# Fitting a nanobody to the ribonuclease P protein component

The binder covers a patch of the ribonuclease P protein component where a helix rich in glutamine and glutamate lies beside loops carrying leucine, glycine and proline. All structures and outcomes here come from computer prediction, and nothing has been measured in a laboratory.

Target sequence: MMALTFRLRKHSDYQRVYKASRKQFAKQMTYFFTLRPQLGPDGTPLRDAEESTPRVGLTVGKVMGKAVDRNRIKRRMREAVRRNIASLSLPVDVVLHPRRSVIDLDFTVLDREVAQVFRMIQKAAEKQQEKQQDKQQNAPPPAS

Starting nanobody sequence: EVQLVESGGGLVQAGGSLRLSCVASGILSSYSIFAWYRQPPGNERDWVATIQFSKIYYADSVKGRFTVSRDNAKNTLYLQMNSLEPEDTATYYCWDTNRGIWGQGTLVTVSS

Predicted complex (target, then binder):
């Protein structure tokens, strides 16, 4: 199975996303996201191939059912994420909380919802990038 | 598909000026973050400047001498280099931070 290059894995990264963002709602899931910093405080780019890629994590709690049900949700979500990850072109960390409905949802419907969620994340991340730029301290512009 | 091509390098005397261009083969997004780096002979690449939307950052060693600008209609990023010193001799690279791609570089040689 490919696509492990875009998974959010560390518990500390999940906590960072929750702390840095507000819960967002879609029909079949709730989600959180935050844009990773792209520049250091002096304006130097933070460079690493991994740092330039989106990362997506899943949270499927025990309330969603037995292990077989939770694993089914995870498999279906991972496939939908894989099909849609290319629409995220900024270094975002995303956590998805699928609802129990994902167990039996037509995959075509699930796929479209993940596509819509990622489109909304991409647009919001573009705005967050602008806000990060406004909050960073800069030297005065040099004379042109 | 997306490529960055630098040009405008050459030999110049100390105190002179050069303007480097970086042409993107794809569309420059207003959200893209671009940087100029340079690699002096036998050394590692050093950061020179970053442009992030409307904000521009410079390394201390080039402040007041170098200016970054962009022309979105031409998909081109510029580096205007004035008051060049022999220590500015390097291969200059354009970097697209969001896509993680480098240009091929253009050599600038500043003679004393």
């Amino acid at each position: 199975m490919m696509a492990l290059t875009f998974r959010l894995r560390k518990h500390s990264d999940y906590q960072r996303v929750y702390k840095a963002s507000r819960k967002q709602f879609a029909k079949q899931m709730t989600y959180f996201f935050t844009l990773r910093p792209q520049l250091g405080p002096d304006g130097t780019p933070l460079r690493d191939a991994e740092e330039s890629t989106p990362r997506v994590g899943l949270t499927v709690g025990k309330v969603m059912g037995k292990a077989v049900d939770r694993n089914r949700i995870k498999r279906r979500m991972r496939e939908a994420v894989r099909r849609n990850i290319a629409s995220l072109s900024l270094p975002v960390d995303v956590v998805l909380h699928p609802r129990r409905s994902v167990i039996d949802l037509d995959f075509t419907v699930l796929d479209r919802e993940v596509a819509q969620v990622f489109r909304m994340i991409q647009k919001a991340a573009e705005k967050q990038q602008e806000k990060q730029q406004d909050k960073q301290q800069n030297a005065p512009p040099p004379a042109s | 598909e997306v490529q960055l091509v630098e040009s405008g390098g050459g030999l110049v005397q100390a105190g002179g000026s050069l303007r480097l261009s970086c042409v993107a083969s794809g569309i420059l997004s207003s959200y893209s973050i671009f940087a100029w780096y340079r690699q002096p002979p036998g050394n590692e690449r050093d950061w020179v400047a970053t442009i992030q939307f409307s904000k521009i950052y410079y390394a201390d060693s080039v402040k007041g001498r170098f200016t970054v600008s962009r022309d979105n209609a031409k998909n081109t990023l510029y580096l205007q280099m004035n008051s060049l010193e022999p220590e500015d001799t390097a291969t200059y690279y354009c970097w697209d931070t969001n896509r993680g791609i480098w240009g091929q570089g253009t050599l600038v040689t500043v003679s004393s």

Residues are numbered sequentially along each chain, without an antibody numbering scheme. At the start, the binder's Ile33 and Thr50 rest against the target's Leu39, while its Tyr37, Trp95 and Thr97 gather around the target's Pro45. The binder's Tyr31 reaches the helix at the target's Glu126 and Gln129.

Every mutation is in the binder. Each trial is compared with the reference, the best design so far, and its mutations are carried forward only if it improves on that design.

## Trial 1

Would glycine in place of Phe53 help or hurt the interaction with the target?

Prediction: Help. This CDR2 phenylalanine only grazes the target's Glu130 and Gln133, and glycine still brushes Gln133. Contacts from the binder's Lys55 and Tyr57 to the target's Gln133 and Gln136 disappear, so the contacts do not explain the gain. Perhaps the loop settles more easily without a bulky ring beside polar residues. Gly53 joins the reference.

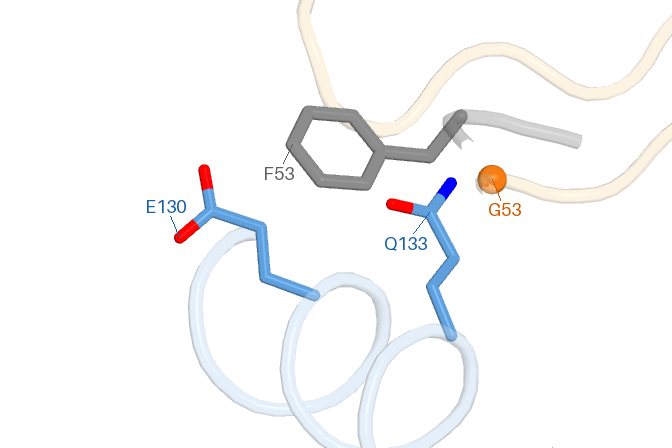
Glycine in place of Phe53 near the target's Glu130 and Gln133, with the old side chain gray, the new residue orange and target residues blue. These views use one predicted model apiece and draw its polar contacts as dashes; the description keeps to bonds found in a majority of the models.

## Trial 2

Is it true that valine in place of Gln52, aspartate in place of Ser54 and phenylalanine in place of Tyr57 would leave binding unaffected?

Prediction: No, binding would drop. In the reference's CDR2, Gln52 lies against the target's Leu39 and Gln133, Tyr57 covers its Gly43, and Ser54 has no lasting contact. The variant cannot be placed reliably, and no single mutation can be blamed.

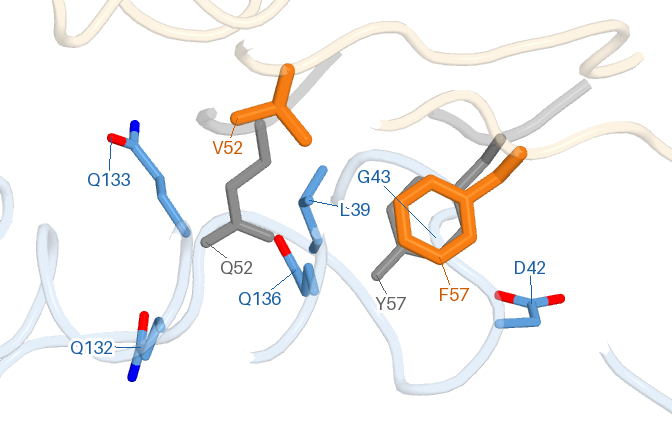
Phenylalanine in place of Tyr57 and valine in place of Gln52, with the target's Leu39, Gly43 and Gln133.

## Trial 3

After valine goes in place of Thr97, does the binder attach better than before?

Prediction: No, about as before. Both similarly shaped side chains press on the target's Pro45 from CDR3, which suggests the threonine hydroxyl is dispensable. The binder's Ala35 loses touch with that proline, and the reference stands.

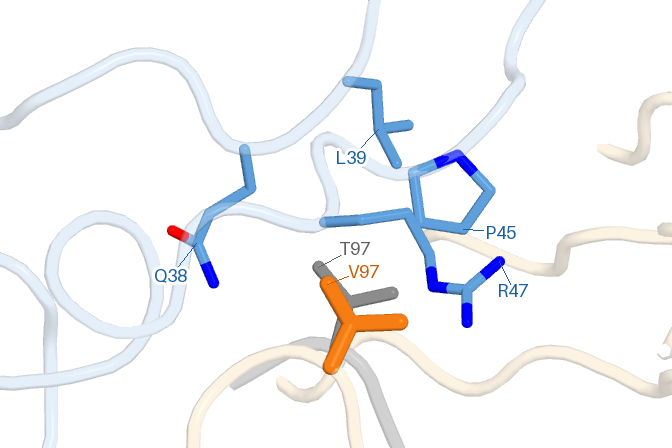
Valine in place of Thr97 beside the target's Pro45 and Arg47.

## Trial 4

Would phenylalanine in place of both Ser30 and Ile33, with arginine in place of Tyr57, help or hurt?

Prediction: Hurt, greatly. In the reference's CDR1, Ser30 hydrogen-bonds to the target's Glu130 and Ile33 fits against its Gln38 and Leu39, while Tyr57 in CDR2 covers its Gly43. No dependable binding position emerges for the variant. Losing the hydroxyl, crowding the loop or adding charge could each contribute.

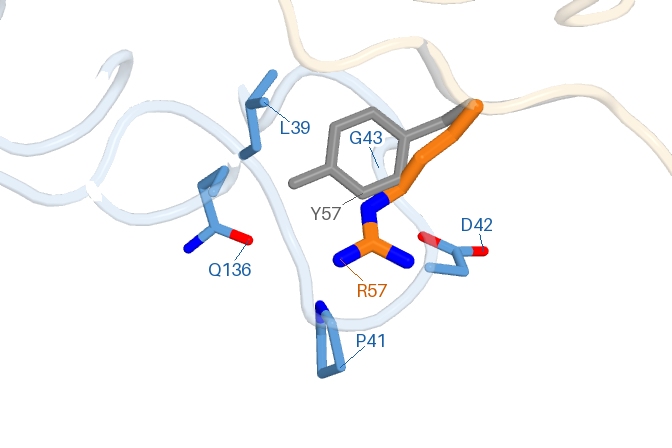
Arginine in place of Tyr57, overlaid on the reference's pose near the target's Leu39, Asp42 and Gly43.

## Trial 5

Is it true that leucine in place of Ser32, phenylalanine in place of Tyr57 and valine in place of Thr97 would leave binding unaffected?

Prediction: No, binding would rise sharply. Phe57 spreads across the target's Leu39, Asp42 and Gly43, where tyrosine covered only Gly43. Leu32 skims the target's Gln129 as serine did, and Val97 stays on its Pro45. The binder's Gln52 trades contact with the target's Gln133 for a hydrogen bond to the backbone of its Gln129.

Broader loop coverage may help, but Val97 was neutral alone and neither other mutation is isolated. All three enter the reference.

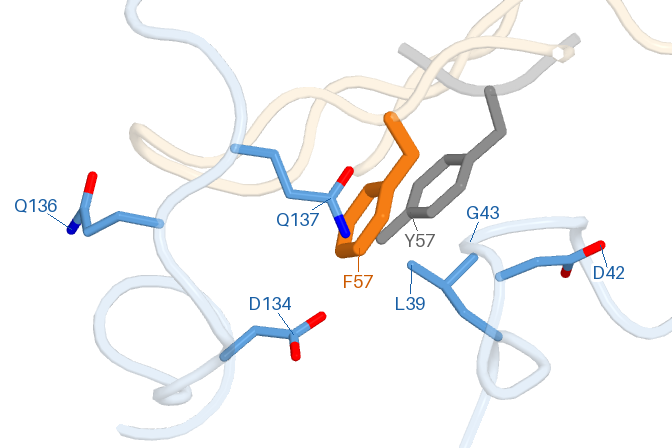
Phenylalanine in place of Tyr57 with the target's Leu39, Asp42 and Gly43.

## Trial 6

With glutamine in place of Ile56, does the binder attach better?

Prediction: No, about as before. This CDR2 isoleucine has no regular partner, and glutamine merely brushes the target's Pro141, so the position seems peripheral. The binder's Trp95 loses contact with the target's Arg47 at no evident cost. Ile56 stays.

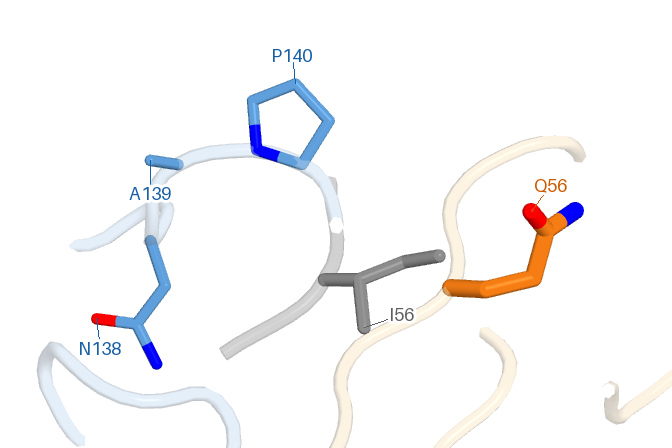
Glutamine in place of Ile56 near the target's Asn138, Ala139 and Pro140.

## Trial 7

Would lysine in place of Tyr31 help or hurt the interaction?

Prediction: Hurt, by a wide margin. The CDR1 tyrosine lies against the target's Leu90 and Glu126 and makes a backbone hydrogen bond with its Gln129. Lysine keeps Glu126 and forms a salt bridge with the target's Glu130, but loses the other two contacts. The binder shifts, and hydrogen bonds from its Ser30 and Gln52 vanish. A charge pair apparently cannot replace the tyrosine's fit.

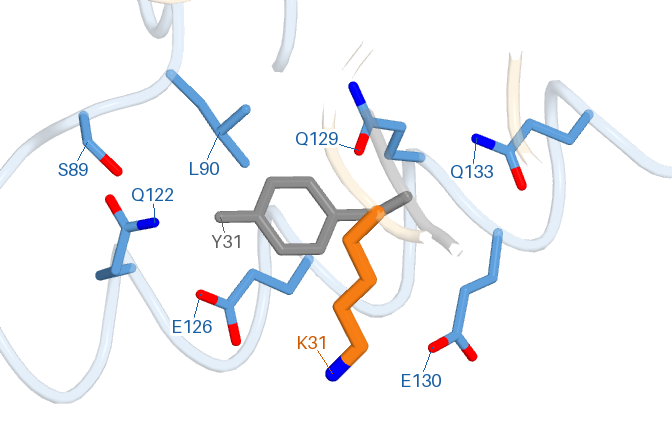
Lysine in place of Tyr31 among the target's Leu90, Glu126, Gln129 and Glu130.

## Trial 8

Is it true that methionine in place of Phe57 would leave binding unaffected?

Prediction: Yes, essentially unaffected. Methionine keeps the target's Gly43 but gives up its Leu39 and Asp42, while the binder's Gln52 regains the target's Gln133. A flexible nonpolar side chain seems sufficient, which casts doubt on broad ring coverage as the explanation for trial 5. Phe57 remains.

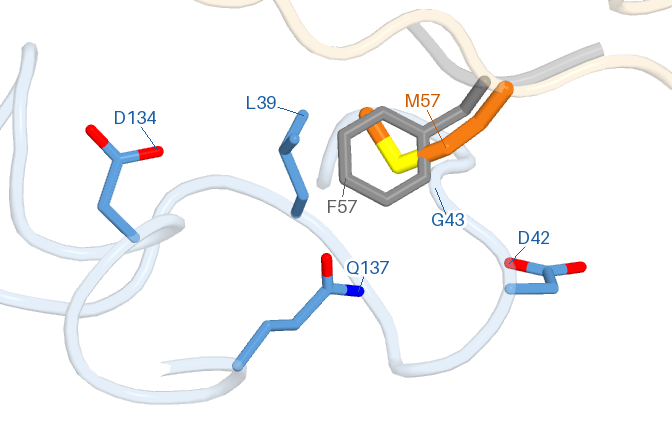
Methionine in place of Phe57 near the target's Leu39, Asp42 and Gly43.

## Trial 9

Does tyrosine in place of Asn98 make the binder attach better?

Prediction: No, it attaches far less well. From CDR3, asparagine hydrogen-bonds to the target's Gln38 and Gln129 and touches its Leu90. Tyrosine leans on all three and on the target's Pro91, but makes neither hydrogen bond, and the binder moves. The small amide probably ties loop and helix together in a way the ring cannot.

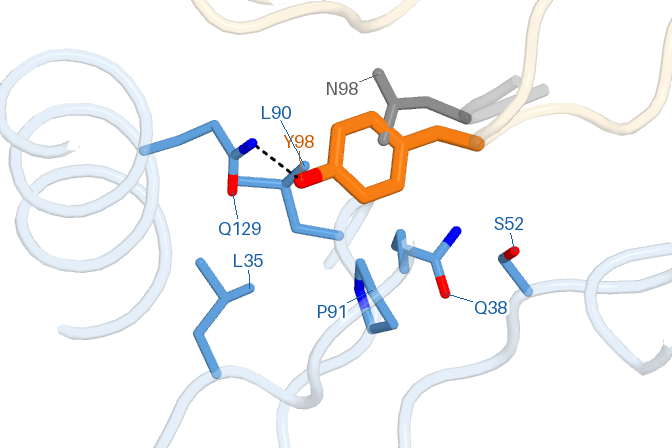
Tyrosine in place of Asn98 among the target's Gln38, Leu90, Pro91 and Gln129.

## Trial 10

Would valine in place of Gln52, aspartate in place of Ser54 and glutamine in place of Ile56 help or hurt?

Prediction: Neither, really. Valine gives up glutamine's hydrogen bond to the backbone of the target's Gln129 and only skims its Leu39, Gln129 and Glu130. Binder positions 54 and 56 have no consistent partners before or after. A new hydrogen bond from the binder's Tyr31 to the target's Glu126 may compensate. The reference is unchanged.

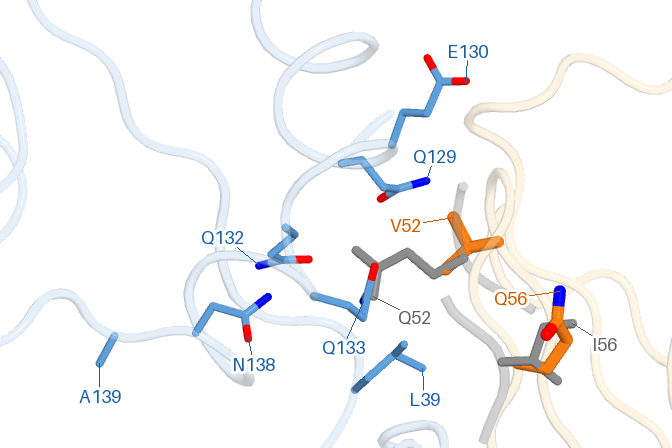
Valine in place of Gln52 and glutamine in place of Ile56, with the target's Leu39, Gln129, Glu130 and Asn138.

## Trial 11

Is it true that valine in place of Ser30, glycine in place of Ser54 and methionine in place of Phe57 would leave binding unaffected?

Prediction: No, binding would drop steeply, and the binder's placement becomes uncertain. Met57 was tolerated alone and Ser54 has no stable contact, so suspicion falls on valine, which cannot make Ser30's hydrogen bond to the target's Glu130. Glycine could also loosen CDR2.

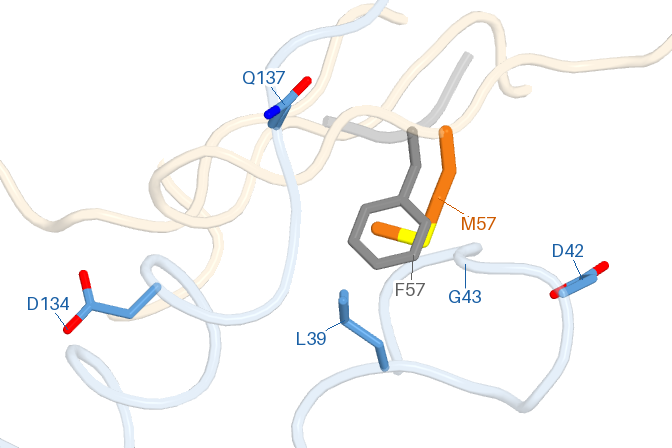
Methionine in place of Phe57, shown with the target's Leu39, Asp42 and Gly43.

## Trial 12

With phenylalanine in place of Tyr31, does the binder attach better?

Prediction: No, it attaches much less well. Phenylalanine retains the contacts with the target's Leu90 and Glu126 and the backbone hydrogen bond with its Gln129, yet the binder shifts. The missing hydroxyl seems to matter, although the contacts do not show why.

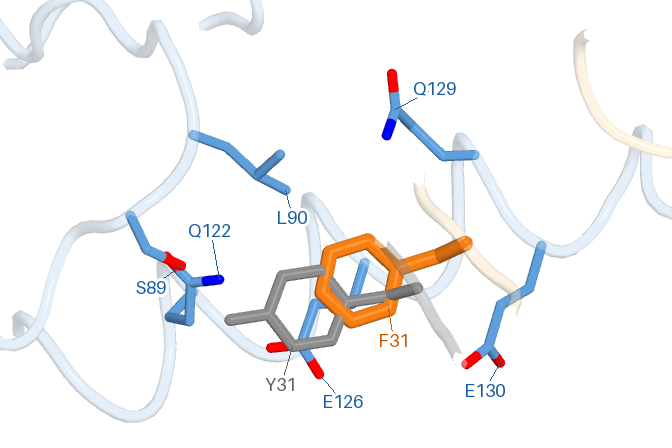
Phenylalanine in place of Tyr31 beside the target's Leu90, Glu126 and Gln129.

## Trial 13

Would histidine in place of Asn98 help or hurt the interaction?

Prediction: Hurt, severely. Histidine hydrogen-bonds to the backbone of the target's Ser89 and rests on its Leu90 and Pro91, abandoning asparagine's bonds to its Gln38 and Gln129. As with tyrosine, other contacts do not appear to make up for that bridge.

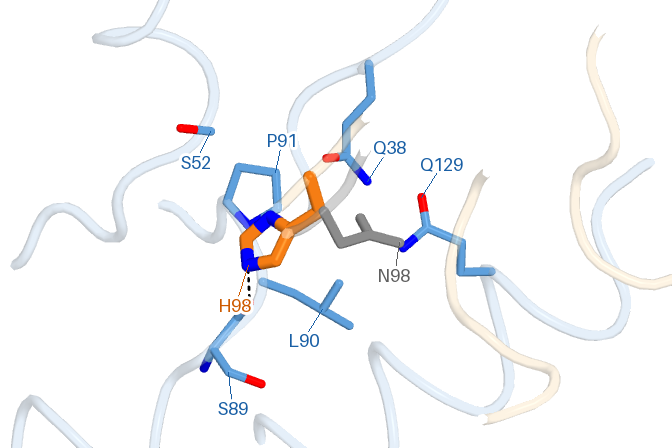
Histidine in place of Asn98 with the target's Gln38, Ser89, Leu90, Pro91 and Gln129.

## Trial 14

Is it true that proline in place of Ser30, alanine in place of Gly53 and aspartate in place of Asn98 would leave binding unaffected?

Prediction: No, binding would fall a long way, with no trustworthy placement. Proline lacks the hydroxyl that Ser30 offers the target's Glu130, and alanine adds bulk where Gly53 grazes that same residue. Aspartate lacks the amide donor that Asn98 can offer the target's Gln38 and Gln129. Their separate effects are unknown.

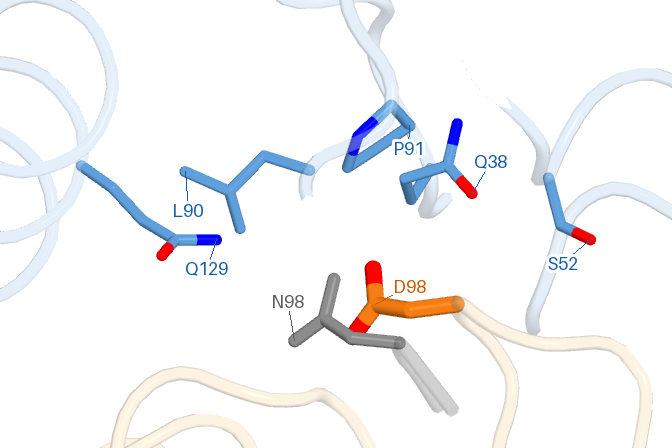
Aspartate in place of Asn98 near the target's Gln38, Leu90 and Gln129.

## Trial 15

After tyrosine goes in place of Phe34, valine in place of Gln52 and aspartate in place of Ser54, does the binder attach better?

Prediction: Yes, it attaches better. Val52 settles against the target's Gln129 and Gln132, replacing glutamine's contact with its Leu39 and hydrogen bond to the Gln129 backbone. Neither Tyr34 in CDR1 nor Asp54 reliably touches the target.

Val52 and Asp54 brought no gain in the combinations of trials 2 and 10. Tyr34 may therefore help indirectly by shaping the binder, but it is never tested alone. All three join the reference.

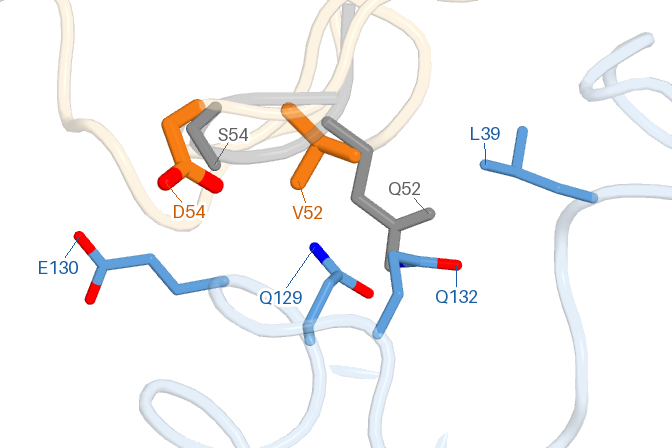
Valine in place of Gln52 and aspartate in place of Ser54, with the target's Leu39, Gln129 and Gln132.

## Trial 16

Would phenylalanine in place of Tyr31, leucine in place of Val52 and aspartate in place of Asn98 help or hurt?

Prediction: Hurt, heavily. The binder adopts a different pose. Phe31 leaves the target's Leu90 and Glu126 for its Ser12, Gln15 and Arg16, and Leu52 finds no lasting partner. Asp98 forms a salt bridge with the target's Arg16, losing the hydrogen bonds to its Gln38 and Gln129. Phe31 was harmful alone, but the other mutations may contribute.

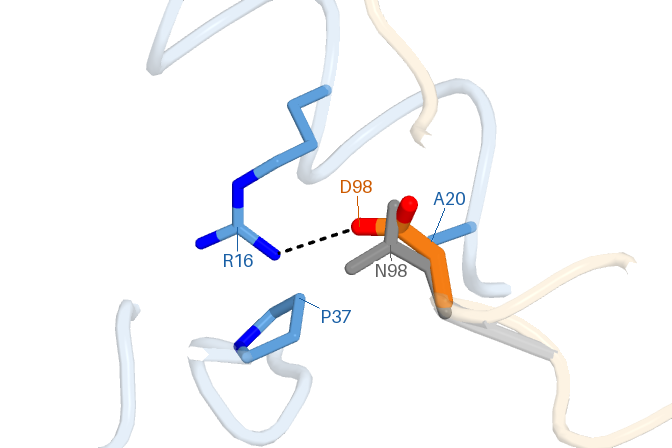
Aspartate in place of Asn98 with the target's Arg16, Ala20 and Pro37, the reference binder overlaid on the variant's pose.

## What this target wants

The best design comes from trial 15, with a confidently modelled interface and far better predicted binding than the start. It carries Leu32, Tyr34, Val52, Gly53, Asp54, Phe57 and Val97.

Final sequence: EVQLVESGGGLVQAGGSLRLSCVASGILSSYLIYAWYRQPPGNERDWVATIVGDKIFYADSVKGRFTVSRDNAKNTLYLQMNSLEPEDTATYYCWDVNRGIWGQGTLVTVSS

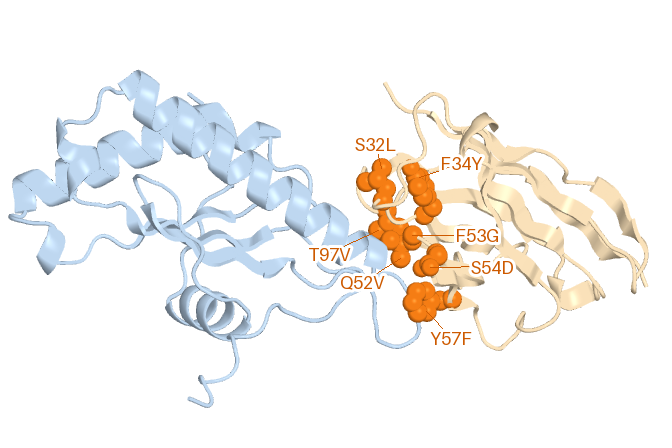
The final complex, with the target pale blue, the binder pale orange and side chains that differ from the start as orange spheres.

The predictions most clearly favor two binder residues: Tyr31, hydroxyl included, against the target's Leu90 and Glu126, and Asn98 bridging its Gln38 and Gln129. They also favor keeping the binder's Ser30 for the target's Glu130, though that evidence comes only from combined mutations.

The binder's Ile33, Tyr37, Trp47, Thr50 and Trp95 supply a largely nonpolar surface for the target's Leu39, Gly43 and Pro45. Binder position 57 accepts phenylalanine or methionine, and position 97 threonine or valine. Glycine is preferred to phenylalanine at 53, while valine at 52 suits the helix in the final combination.

The predictions argue against rings at binder position 98, lysine or phenylalanine at 31, and giving up either anchor for a new salt bridge.